# Design review: a nanobody against a Pseudomonas Arm DNA-binding domain-containing protein

Target sequence: MVLTNTAVRHARPRAKNYTLPDFDGLALFVNTKGTKSWHFRFSWAGKQPRISLGTYPEIGLRDARALTTVFLRAADNKFTSHVFRNG

Starting nanobody (VHH) sequence: QVQLAETGGGLVQPGGARTLSCAASESSYIIYNMGWYRQAPGKPRELVAEIYSFMPPNYGDSLKGRFTISRDNAANTVNLQMNNLAPEDTALYYCNARALRDGETYDYWGQGTQVTVSS

Predicted structure:
Amino acid sequence: MVLTNTAVRHARPRAKNYTLPDFDGLALFVNTKGTKSWHFRFSWAGKQPRISLGTYPEIGLRDARALTTVFLRAADNKFTSHVFRNG
Amino acid sequence: QVQLAETGGGLVQPGGARTLSCAASESSYIIYNMGWYRQAPGKPRELVAEIYSFMPPNYGDSLKGRFTISRDNAANTVNLQMNNLAPEDTALYYCNARALRDGETYDYWGQGTQVTVSS
């Protein structure tokens, strides 16, 4: 199931931290205080790292999705491109 | 618009060290990548270092671990620590920021700060 702006806006804190998934590894992380953070998880070198893209509402759903695309492409380049030969 | 303020350039002796700093000022853009590029006279601009918000840094081929990029705990500031500087590191160093607003990406460049390594 993918997120909507309404679902993001109306997500409420629960007794435990939880996530609401979108697609391409993007999810909204909601902590017990009600802070909403965009998390991005991807597969790289046999691992599944998770990174924070920032918080809602400073970053809305559209921008979180655009960031996900940017980071997917950067991760692919780092894995498959000559850029990882630096250093 | 994103405005970039570069500091830290100047004259340095071979073997010396220098830290470049770049602060981005803006309120409506998401800055997802910051980096340093350099250009010596008669040469193409080349990547020195870049850092995405939450990924490991990436470095240019010719630097071999002498340079370190880091993000300040204050948002939108990036530092380049340059160690064991040599005359071939003499160049105009440019700060770059890649930013996003309303789903669109943009590149912004600083004016450049000169680093000169002379014996």

The site centred on a helical stretch of the target, running from the charged R62 and D63 through the nonpolar A66, L67, V70, F71 and A74 to K78, with I51, L53 and I59 alongside. The starting nanobody met it with I30 and Y32 in CDR1, with Y52, F54, M55 and P56 in CDR2, and with L100, D102 and G103 in CDR3. Numbering is sequential along each chain and follows no antibody scheme.

All structures and binding changes were computed, not measured, and reflect how a structure prediction model judged each mutant's interface.

## CDR3 and the charged residues of the helix

Versus the starting nanobody, the D102G+T105E mutant was predicted to be the stronger binder. Glycine kept the backbone hydrogen bonds to target R62 and D63 while removing a negative charge close to D63. T105 had only grazed target V70, whereas glutamate rested against it and formed a salt bridge with R73. The pose shifted, parting binder F54 from target L53 and binder L100 from D63. Both charge changes plausibly helped, and the pair became the working design.

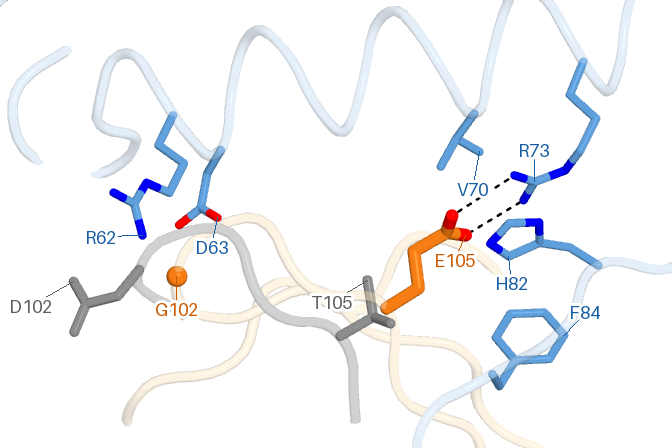
D102G+T105E near target R62, D63, V70 and R73, with old side chains in gray, new ones in orange and target residues in blue. These views use one predicted model apiece and draw its polar contacts as dashes; the discussion ignores those that don't recur across predictions.

In the E105S mutant, the modelled association with the target was weaker than in the working design. The short, neutral serine lost both the R73 salt bridge and the V70 contact, and the pose moved. This suggested that E105 contributed in its own right, and it was retained.

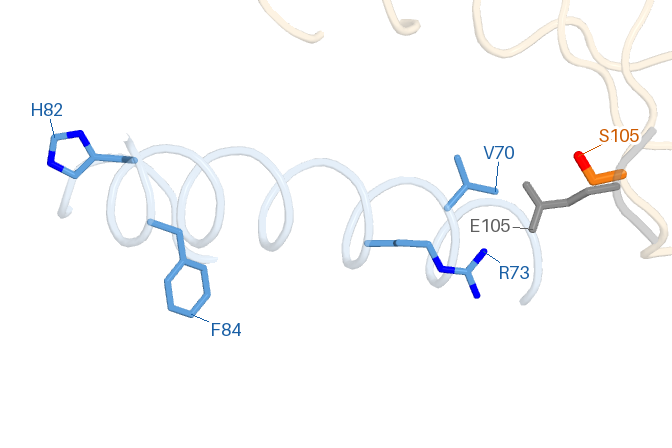
E105S beside target V70 and R73.

## CDR1, CDR2 and the nonpolar face

Y32R+Y52S was probably a far worse binder, according to the prediction. Binder Y32 had lain against target L67 and V70, and Y52 against V70 and A74. The mutant could not be placed reliably, so its contacts were unknown. Trading aromatic rings for a charge and a small polar group likely suited this greasy surface poorly, though neither substitution could be blamed alone.

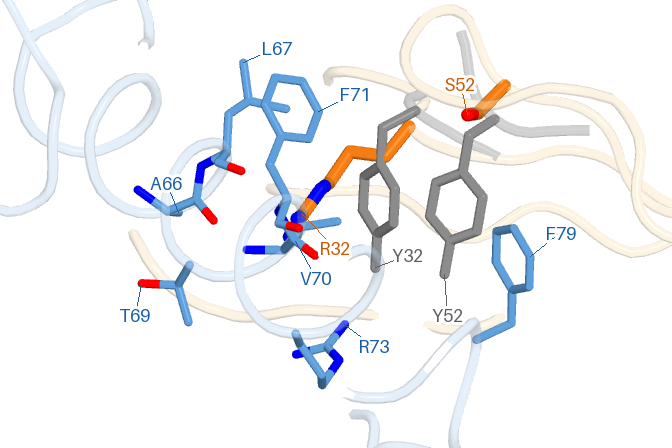
Y32R+Y52S laid onto the earlier design's pose, near target L67, V70, F71 and R73.

The F54P substitution was about neutral for predicted affinity. Proline kept the contact with target I51 but lost F71, while the neighbouring binder residue M55 exchanged target A74 for F42. That rearrangement may have offset the missing ring. The working design kept F54.

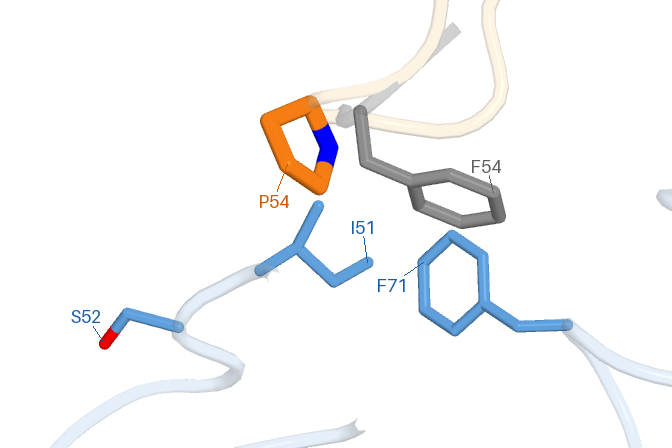
F54P beside target I51, S52 and F71.

## The basic edge at target R73 and K78

The E105V mutant was classed as affinity-reducing in the model. Valine only brushed target V70 and could not pair with R73. The pose shifted and binder F54 regained target L53, evidently without making up the loss. As with serine, the likely cost was the missing salt bridge.

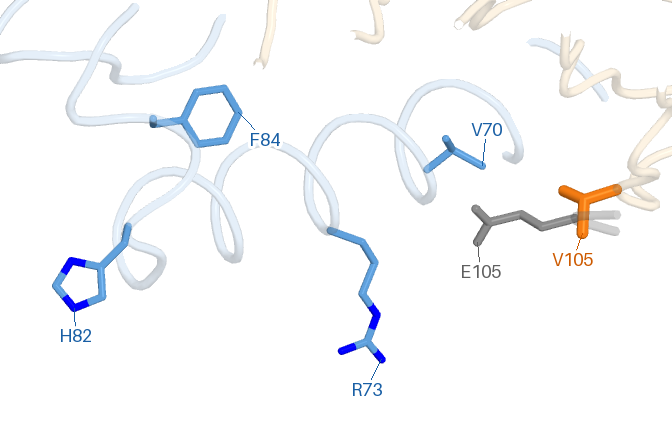
E105V beside target V70 and R73.

P56G was predicted to make the nanobody more potent at binding than the working design. P56 by then had no stable target contact, and glycine only skimmed K78, so local contacts did not explain the gain. The pose shifted, however, and binder F54 picked up target V70. A more flexible backbone may have let CDR2 settle against the helix. P56G was carried forward.

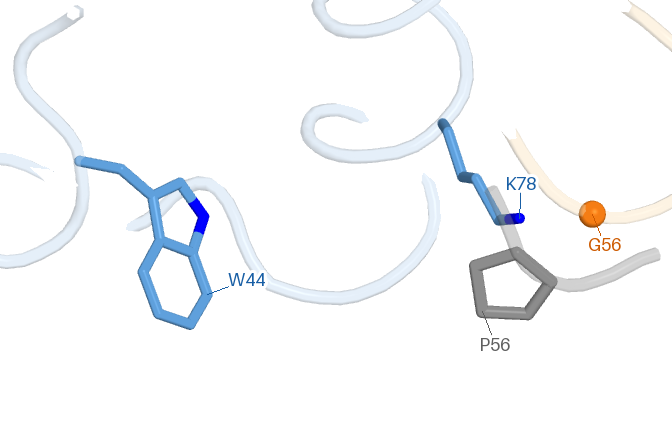
P56G with target W44 and K78.

## The helix from target R62 to V70, and its surroundings

Against the working design, L100W was expected to be much the weaker binder. Leucine had nestled against target A66 and L67, whereas the tryptophan mutant had no dependable pose. The indole was plausibly too bulky for that spot.

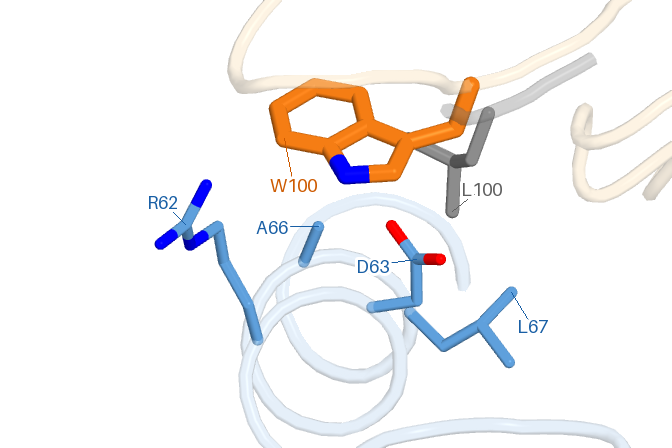
L100W laid onto the earlier design's pose, near target D63, A66 and L67.

In the G102N mutant, computed binding was about as strong as in the working design. Both residues hydrogen-bonded to target D63 through the backbone, which probably explained why the added side chain mattered little. G102 stayed.

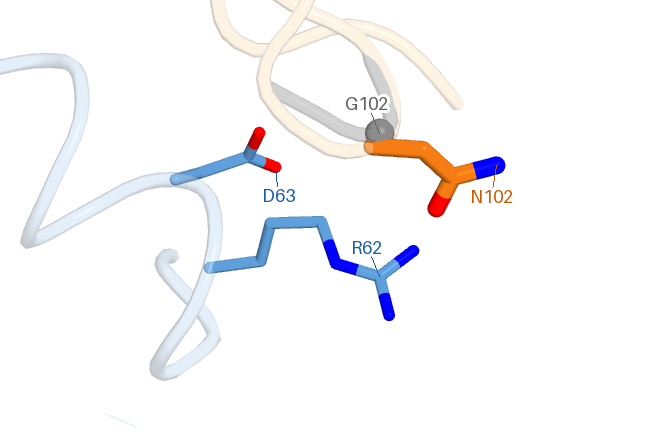
G102N beside target R62 and D63.

The model marked Y32N as a probable loss in binding. Asparagine still touched target L67 but no longer reached V70. The broad tyrosine ring apparently covered these nonpolar neighbours better than a short amide could.

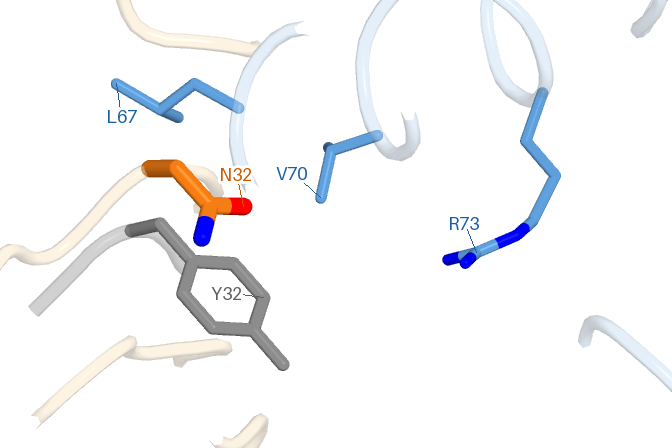
Y32N near target L67, V70 and R73.

The G56W+L100T substitutions reduced predicted affinity. W56 found no lasting contact, while T100 hydrogen-bonded to target D63 and lay against D63 and L67 but left A66. In the shifted pose, binder R98, E104 and E105 reached target F84, R85 and H82, respectively. These additions did not rescue the mutant, and the cost could have come from either substitution.

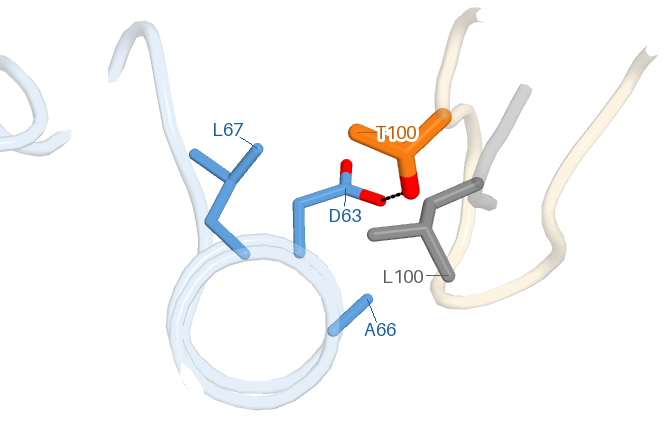
The L100T substitution beside target D63, A66 and L67.

The L100Y+G102D mutant was computed to be strongly affinity-reducing. Y100 hydrogen-bonded to target D63 and pressed against D63 and A66 but gave up L67. D102 lost the backbone hydrogen bond and returned an acid to the vicinity of D63. As the pose moved, binder I30 traded target D63 for L67, F54 lost V70 and M55 lost F71, while binder Y32 gained F71 and R98 gained F84. Bulk and charge repulsion were both plausible causes.

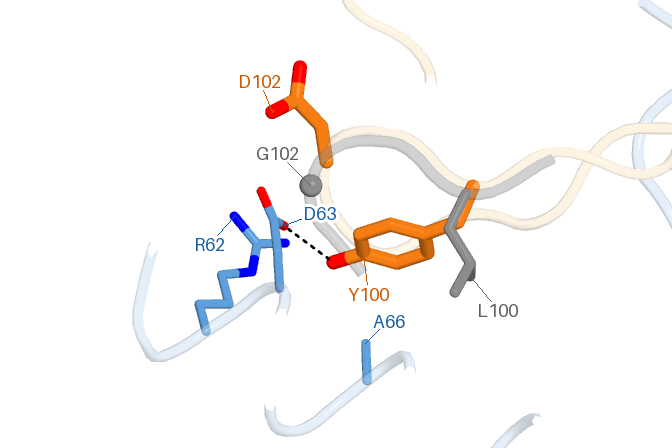
L100Y+G102D near target R62, D63 and A66, with the old binder laid onto the new pose.

G56S+G102A was expected to leave the nanobody less potent at binding. Serine grazed target K78 as glycine had, the backbone hydrogen bond at position 102 switched from target D63 to R62, and binder F54 lost V70. That last contact had arrived with G56, hinting at a CDR2 effect, but the two substitutions were not separated.

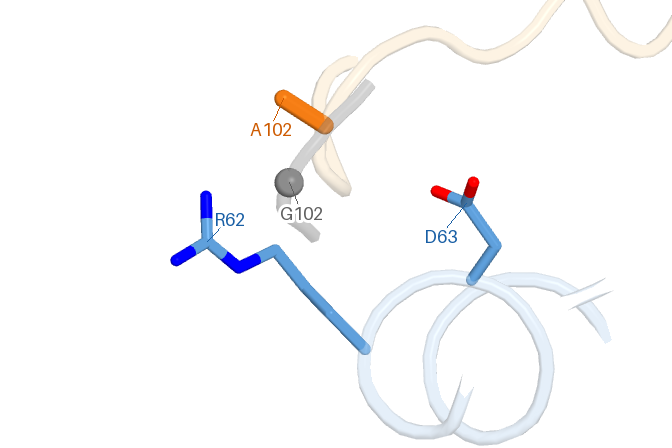
The G102A substitution beside target R62 and D63.

Compared with the working design, F54P+E105S was predicted to bind far more weakly. F54 now spanned target L53, L67, V70 and F71, whereas proline reached only I51 and F71. S105 lost the R73 salt bridge, and binder Y52 gained F71. E105S had already hurt alone. F54P had been neutral, but before P56G, so the ring may have mattered more in the newer pose.

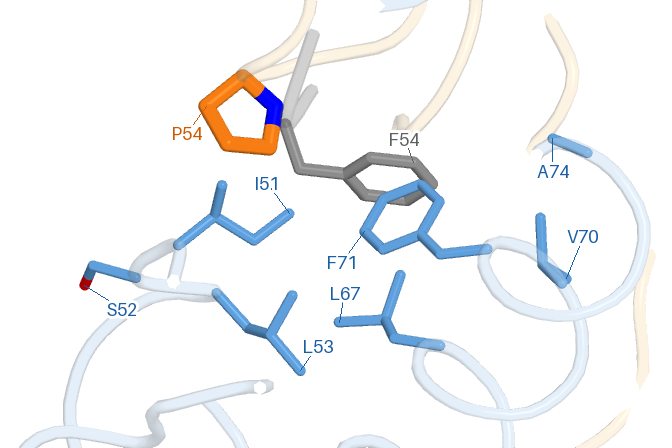
The F54P substitution among target I51, L53, L67, V70 and F71.

In the L100Y mutant, modelled binding was much weaker than in the working design. No trustworthy pose emerged to replace leucine's fit against target A66 and L67. Tyrosine was therefore damaging even without G102D and, like tryptophan, was probably too large.

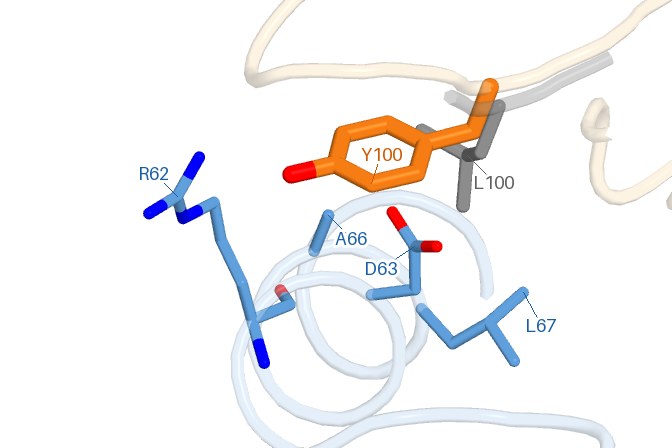
L100Y laid onto the earlier design's pose, near target D63, A66 and L67.

## The target's I59 loop and the start of the helix

I30F was probably a better binder, by the model's assessment. Isoleucine had contacted target I59 and D63; phenylalanine kept I59, left D63 and reached E58 and L67. Binder L100 also gained contact with D63. The larger ring seemed to bridge the loop and the helix's nonpolar face, and it joined the working design.

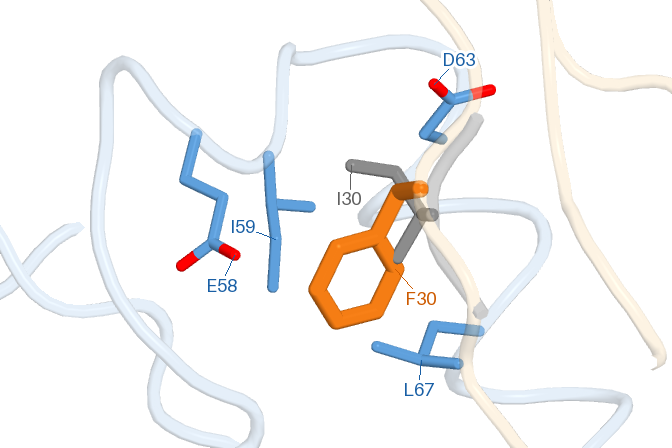
I30F among target E58, I59, D63 and L67.

The G102T substitution left predicted affinity about unchanged. Threonine kept the backbone hydrogen bond to target D63 and lost the one to R62, suggesting that the latter was dispensable. G102 was retained.

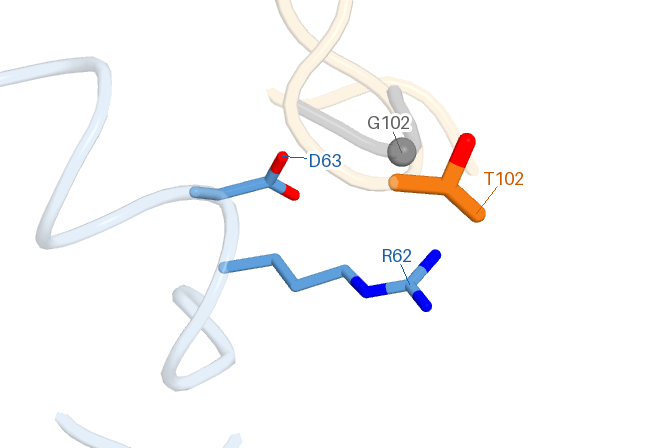
G102T beside target R62 and D63.

## The whole interface

The best design carried I30F+P56G+D102G+T105E. It was predicted to bind far better than the starting nanobody, and its interface was modelled with confidence.

Final sequence: QVQLAETGGGLVQPGGARTLSCAASESSYFIYNMGWYRQAPGKPRELVAEIYSFMGPNYGDSLKGRFTISRDNAANTVNLQMNNLAPEDTALYYCNARALRGGEEYDYWGQGTQVTVSS

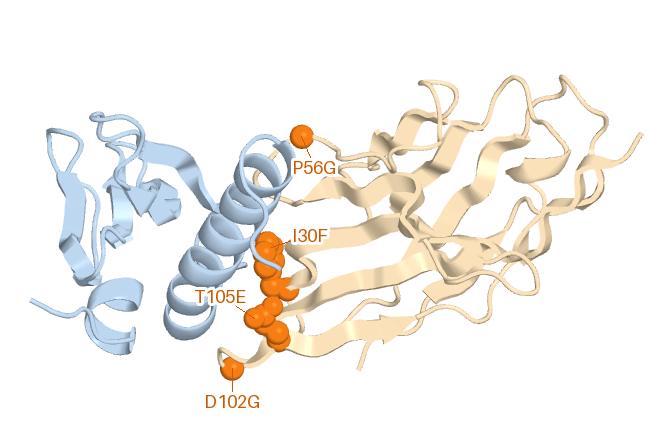
The final complex, with the target in pale blue, the binder in pale orange and the side chains that differ from the start as orange spheres.

The predictions favored broad hydrophobic coverage of the helix. Binder F30 linked target I59 to L67, Y32 covered L67 and V70, and Y52, F54 and M55 together covered the face from L67 to A74. Position 100 did best with leucine against target A66 and L67, and position 56 with glycine, perhaps for its flexibility.

Around this core, they favored glutamate at binder position 105 to pair with target R73, and backbone hydrogen bonds from positions 102 and 103 to target D63. Glycine, asparagine and threonine served about equally at 102. The predictions argued against large aromatics at 100, a short polar residue at 32 and loss of the acid at 105. An acid at 102 also looked unfavorable, although that change was never tested alone.